Side-chain swaps in a nanobody against a DUF732 protein

The target was a DUF732 domain-containing protein from Actinomycetes.

Target sequence: MRRHATTVAVLLAAGLALAGCSNSSDTADAKPSPSKTVDKKETFLTAARAAGFKSWIEKPPSDDELADFPSEWCTALNEGHSVDWLFNEGGLYPYGTDWGTKKPEAYQLLVMGVKVYCPKHEGQVKEELRATGEY

Starting nanobody, numbered sequentially along the chain: QVQLQESGGGLVQPGGSLRLSCAASGSGFIIRRVGWYRQDPGKGRELVALIDKYGRTDYAGSVKGRFTISRDNAKNTVYLEMSSLKPEDTAVYYCNALIENAEGELEFFWGQGTQVTVSS

All structures and binding effects described here came from computation rather than measurement.

Round 1 tested p.Phe108Tyr in the binder's CDR3. In simulations of the complex, the variant bound about as favorably as the parent sequence, here the starting nanobody. The pose shifted, but tyrosine lay against target Thr75, Ala76 and Glu79 as phenylalanine had. The added hydroxyl apparently offered this helical surface little, and Phe108 stayed.

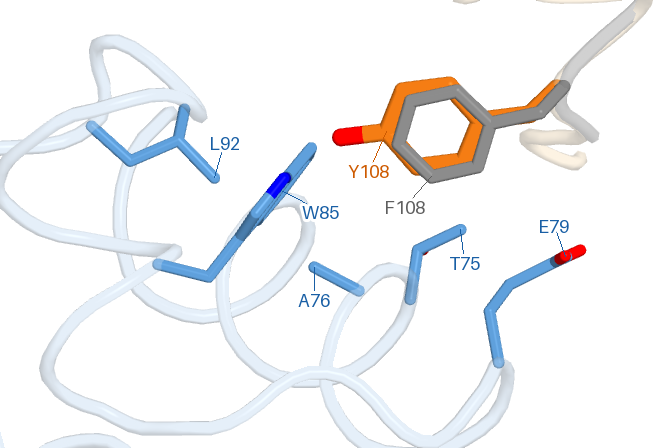
The p.Phe108Tyr site near target Thr75, Ala76 and Glu79, with the old binder laid onto the new pose, the old side chain gray, the new one orange and target residues blue. Dashes in these pictures mark polar contacts in a single prediction; the text counts only contacts that most of the models share.

Round 2 tried p.Leu106Ser, also in CDR3, and the prediction was a large loss in affinity. Leucine had rested on target Ser71, Glu72 and Thr75, whereas the serine variant could not be placed reliably. A small polar side chain probably left that stretch of helix uncovered. Leu106 was retained.

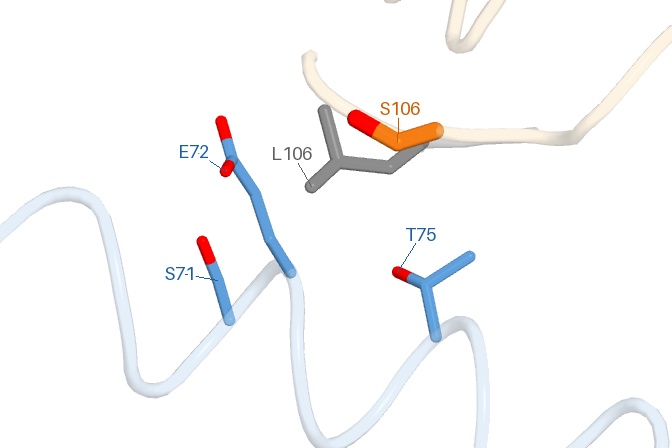
The p.Leu106Ser swap beside target Ser71, Glu72 and Thr75.

In round 3, p.Asp58Asn in CDR2 left the predicted association essentially unaltered. Aspartate had hydrogen-bonded to target Tyr95, which asparagine only grazed. That bond and the negative charge therefore seemed dispensable, but the parent sequence stood.

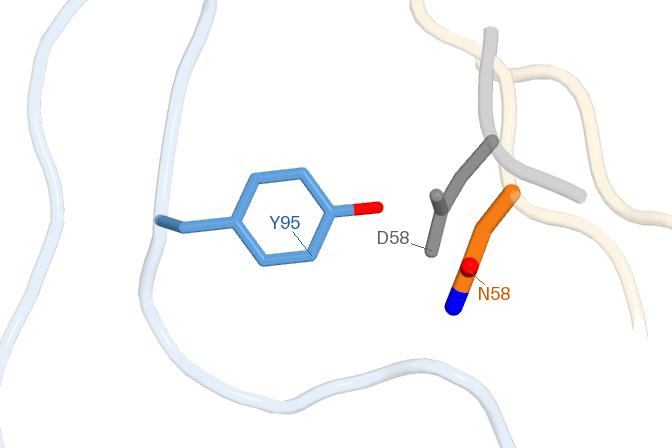
The p.Asp58Asn swap beside target Tyr95.

Round 4 combined p.Asp58Glu + p.Phe108Trp, and the modelled variant bound less favorably than the parent sequence. Glutamate kept the hydrogen bond to target Tyr95 and also leaned against it. Tryptophan still met target Thr75 and Glu79 but lost Ala76. The larger ring may have fitted poorly, although the two effects could not be separated. Neither swap was kept.

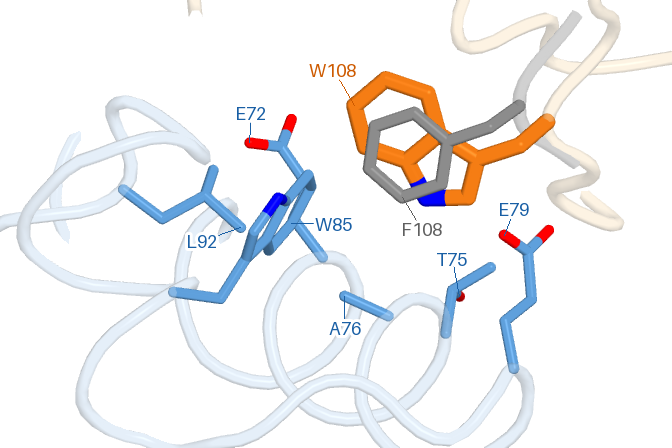
The p.Phe108Trp swap near target Thr75, Ala76 and Glu79.

For p.Asp52Asn, the CDR2 swap of round 5, the prediction was a gain in affinity. Neither side chain touched the target consistently, so contacts did not explain the result. Removing a negative charge may have helped against such an acidic site, though the same swap at binder position 58 had made little difference. This variant became the parent sequence.

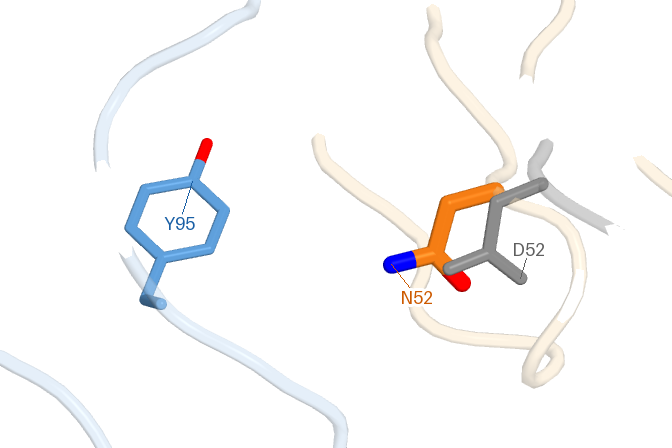
The p.Asp52Asn swap with target Tyr95.

In round 6, p.Tyr54Pro + p.Phe108Leu greatly weakened the predicted association, leaving no dependable pose. In the parent sequence, binder Tyr54 in CDR2 lay against target Glu65 and hydrogen-bonded to Asp68, while binder Phe108 covered target Thr75, Ala76, Glu79 and now Trp85. Proline could have distorted the loop, and leucine offered less surface than a ring. Either might have been responsible, and both were dropped.

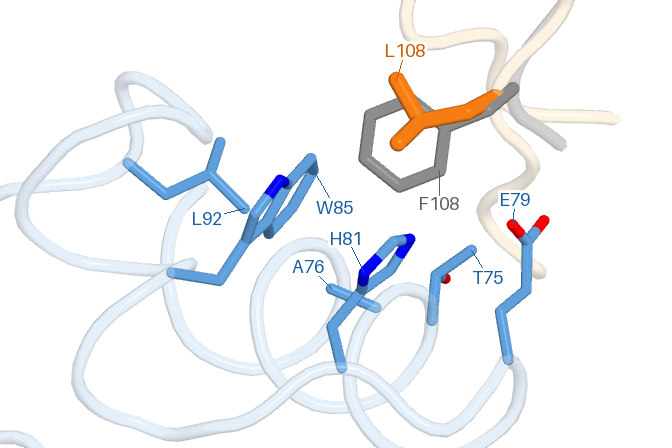
The p.Phe108Leu swap near target Thr75, Ala76, Glu79 and Trp85, with the variant laid onto the earlier pose.

Round 7 paired p.Leu50Gly + p.Leu106Phe. In simulations, this variant bound far less favorably than the parent sequence, and its placement was uncertain. Glycine removed the CDR2 side chain that had touched target Gly91, while phenylalanine put a bulky ring where leucine had fitted against target Ser71, Glu72 and Thr75. A cavity, crowding or both were plausible causes. The pair was discarded.

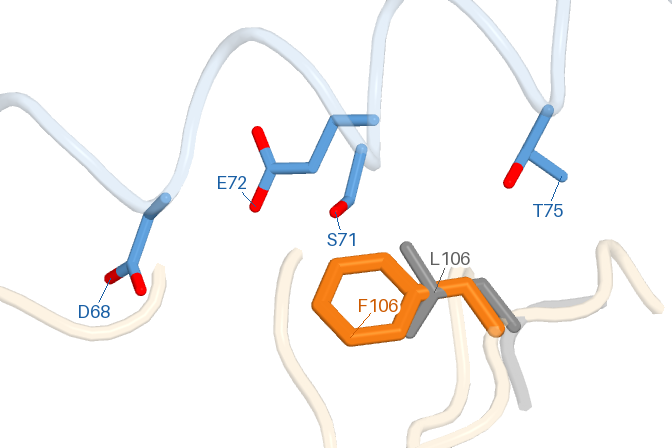
The p.Leu106Phe swap beside target Ser71, Glu72 and Thr75.

Round 8 introduced p.Lys53Arg in CDR2, with a predicted gain in affinity. Arginine preserved lysine's salt bridge to target Asp68. Nearby, binder Arg56 gained hydrogen bonds to the backbone of target Gly91, Tyr93 and Tyr95. The benefit may thus have been partly indirect, with the longer, broader side chain letting CDR2 settle against the target loop. The swap joined the parent sequence.

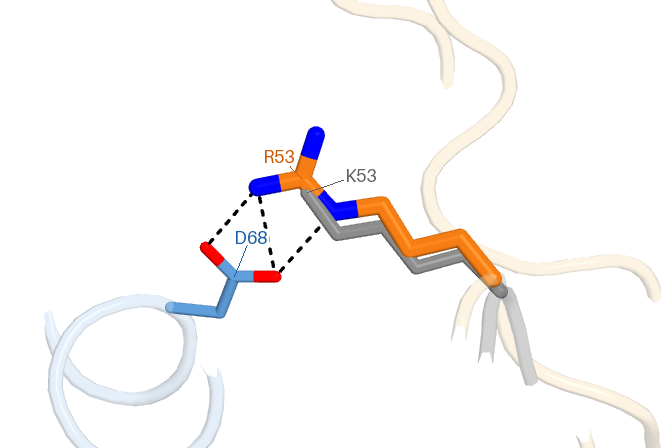
The p.Lys53Arg swap beside target Asp68.

In round 9, p.Arg33Val + p.Asp58Asn strengthened the predicted association. Binder Arg33 in CDR1 had hydrogen-bonded to the backbone of target Gly90, whereas valine merely brushed Glu72 and Leu92. Asn58 gave up aspartate's hydrogen bond and packing with target Tyr95, keeping only glancing contacts. Elsewhere, the backbone of binder Thr57 bonded to target Tyr95 and binder Leu98 reached target Thr75, while binder Leu50 lost target Gly91 and binder Tyr54 lost target Asp68.

The gain seemed to come from a resettling of the interface. Although p.Asp58Asn had been neutral alone, that was in an earlier parent sequence, so valine could not be given sole credit. Both swaps were carried forward.

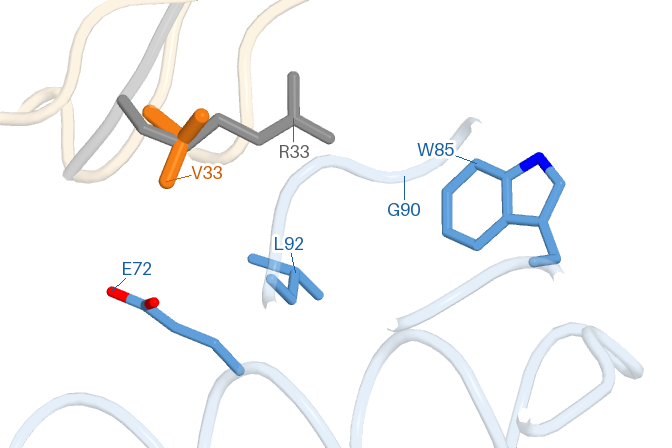
The p.Arg33Val swap near target Glu72, Gly90 and Leu92.

Round 10 tested p.Gly55Tyr + p.Leu106Lys, and the modelled variant bound far less favorably than the parent sequence. Gly55 in CDR2 had skimmed target Thr97, but tyrosine found no stable partner. Lys106 hydrogen-bonded to target Ser71 and lay against Ser71 and Glu72, yet lost Thr75 and formed no salt bridge. Despite some new contacts elsewhere, binder Arg32, Leu47 and Tyr54 lost hydrogen bonds to target Ser71, Glu89 and Asp64, respectively. Lost nonpolar cover or a strained CDR2 could have been the cause, and neither swap was kept.

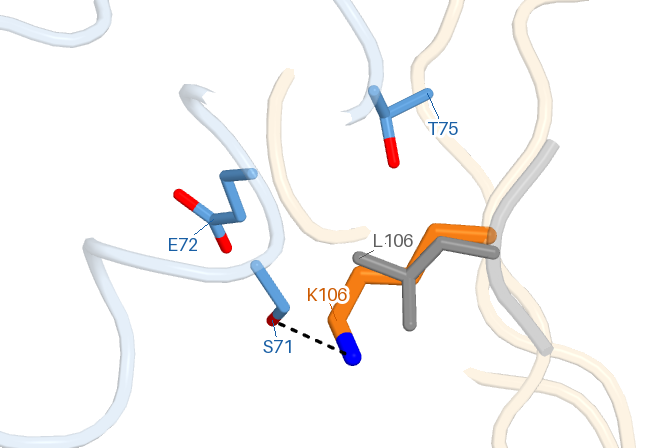
The p.Leu106Lys swap beside target Ser71, Glu72 and Thr75.

For p.Tyr54Phe in round 11, the prediction was no real difference in affinity. Tyrosine had hydrogen-bonded to the backbone of target Asp64 and rested on Glu65, while phenylalanine rested on both. Ring packing apparently sufficed without the hydroxyl. The parent sequence kept Tyr54.

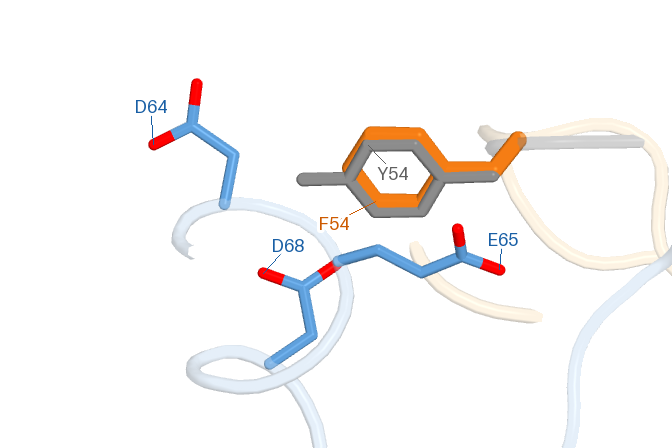
The p.Tyr54Phe swap near target Asp64, Glu65 and Asp68, with the old binder laid onto the new pose.

In round 12, p.Leu106His sharply weakened the predicted association, and no trustworthy pose emerged. A flat, polar ring was presumably a poor substitute for the branched hydrocarbon against target Ser71, Glu72 and Thr75. Together with serine, this suggested that the patch favored leucine's shape and nonpolar character. Leu106 stayed.

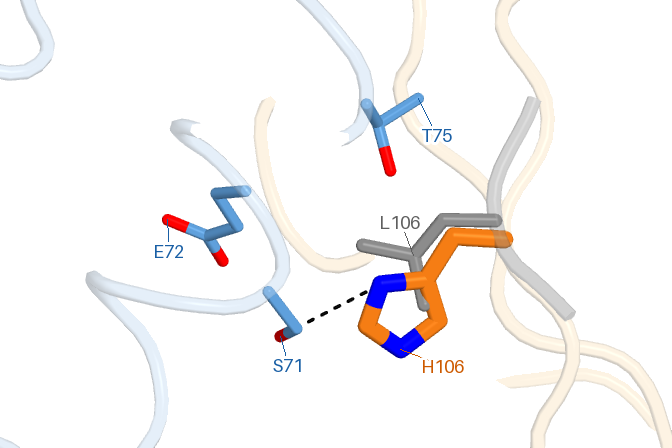
The p.Leu106His swap beside target Ser71, Glu72 and Thr75.

Round 13 tried p.Arg32Ser in CDR1. In simulations, the variant bound far less favorably and could not be positioned with confidence. Arginine had formed salt bridges with target Asp68 and Glu72, packed against Asp68, and hydrogen-bonded to Ser71 and the Asp68 backbone. Short, neutral serine was unlikely to replace that network, and Arg32 was retained.

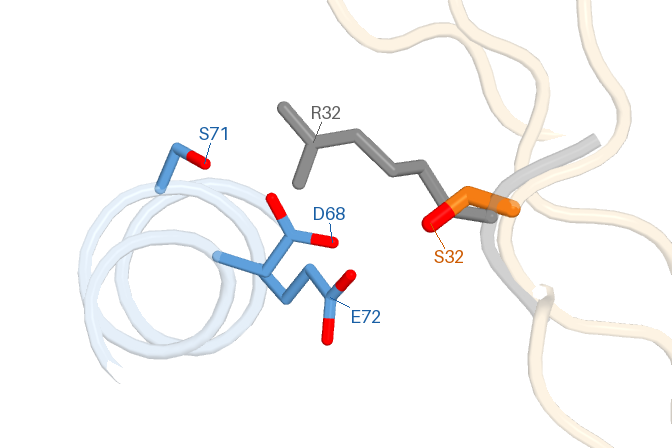
The p.Arg32Ser swap near target Asp68, Ser71 and Glu72, with the variant laid onto the earlier pose.

Round 14 combined p.Gly55Trp + p.Phe108Thr, for a large predicted loss in affinity and no reliable pose. Tryptophan added bulk where glycine had just reached target Thr97, and threonine removed the ring covering target Thr75, Ala76, Glu79 and Trp85. Either change could have unseated the binder, and both were set aside.

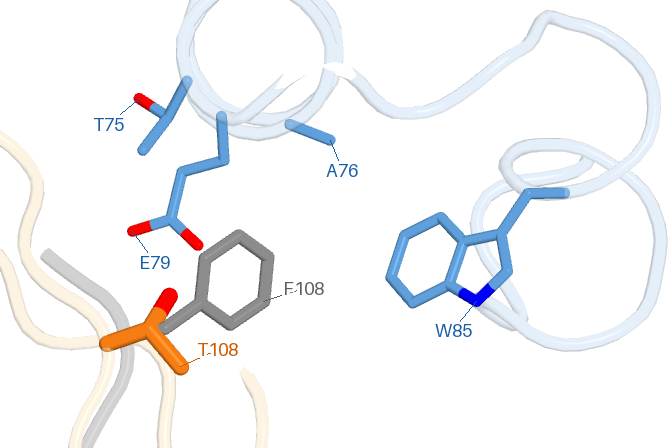
The p.Phe108Thr swap near target Thr75, Ala76, Glu79 and Trp85, with the variant laid onto the earlier pose.

In round 15, p.Arg32His greatly weakened the predicted association and left the pose unresolved. Histidine is shorter than arginine and mostly uncharged at neutral pH. Like serine, it probably could not span target Asp68 and Glu72 while bonding to Ser71. The parent sequence was unchanged.

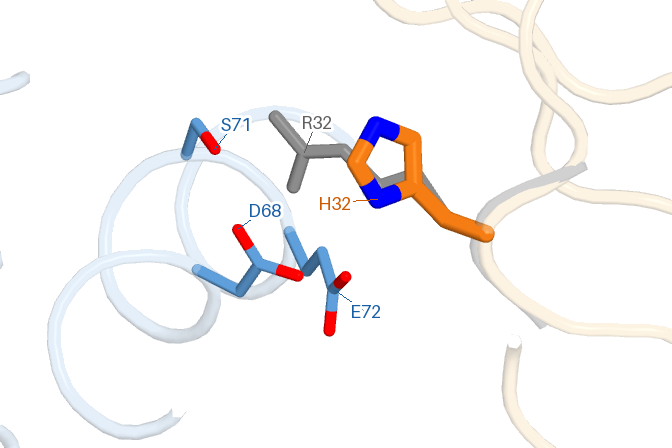
The p.Arg32His swap near target Asp68, Ser71 and Glu72, with the variant laid onto the earlier pose.

Round 16 tested p.Arg56His in CDR2, and the modelled variant bound far less favorably than the parent sequence. Histidine still lay against target Tyr95 and Gly96, but bonded to the backbone of Gly96 instead of Gly91. Although a few contacts appeared elsewhere, binder Arg32 lost its salt bridge and packing with target Asp68 and its hydrogen bond to Ser71. Arginine's reach at position 56 may therefore have held the wider interface in register. The swap was rejected.

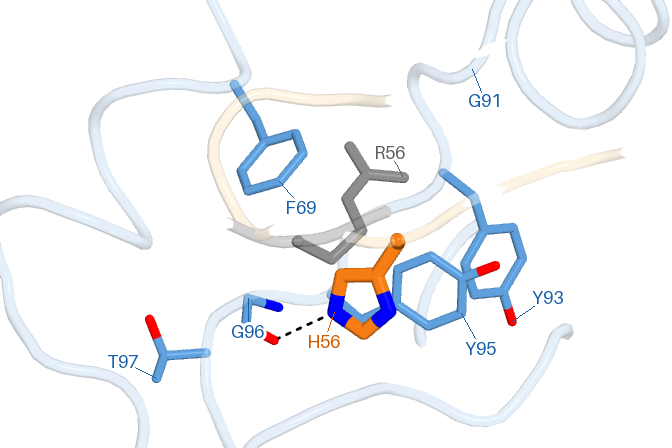
The p.Arg56His swap near target Gly91, Tyr95 and Gly96.

The best design overall was the round 9 variant, carrying p.Arg33Val + p.Asp52Asn + p.Lys53Arg + p.Asp58Asn. It was predicted to bind far better than the starting nanobody, with a confidently modelled interface.

Final sequence: QVQLQESGGGLVQPGGSLRLSCAASGSGFIIRVVGWYRQDPGKGRELVALINRYGRTNYAGSVKGRFTISRDNAKNTVYLEMSSLKPEDTAVYYCNALIENAEGELEFFWGQGTQVTVSS

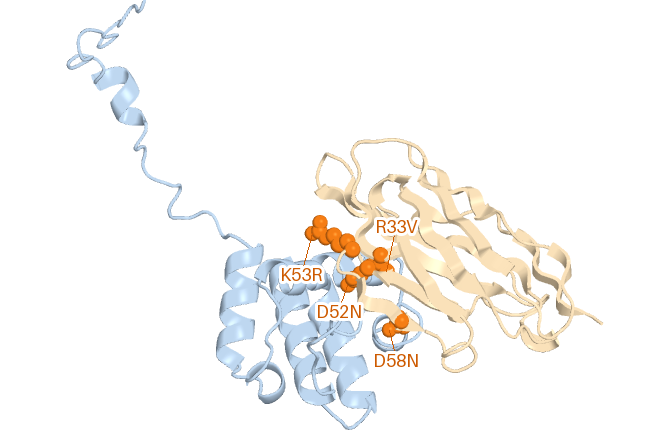
The final complex, with the target pale blue, the binder pale orange and side chains that differ from the start as orange spheres.

Against this target, the predictions favored long, positive side chains at the acidic helix: binder Arg32 spanning target Asp68 and Glu72, and binder Arg53 also pairing with Asp68. They favored nonpolar cover alongside, with binder Leu106 on target Ser71, Glu72 and Thr75, supported by binder Leu98. Phenylalanine or tyrosine suited binder positions 54 and 108. At the target loop, binder Arg56 reached the Gly91 backbone, binder Thr57 bonded to Tyr95, and binder framework residues Tyr37 and Leu47 held Glu89.

The predictions also favored asparagine over aspartate at binder position 52 and, as a pair, Val33 with Asn58. They argued against shorter replacements for binder Arg32 or Arg56 and polar ones for Leu106. Bulk at binder position 55, proline at 54, glycine at 50, phenylalanine at 106, glutamate at 58 and tryptophan or nonaromatic residues at 108 also looked unfavorable, but each was tested only alongside another swap.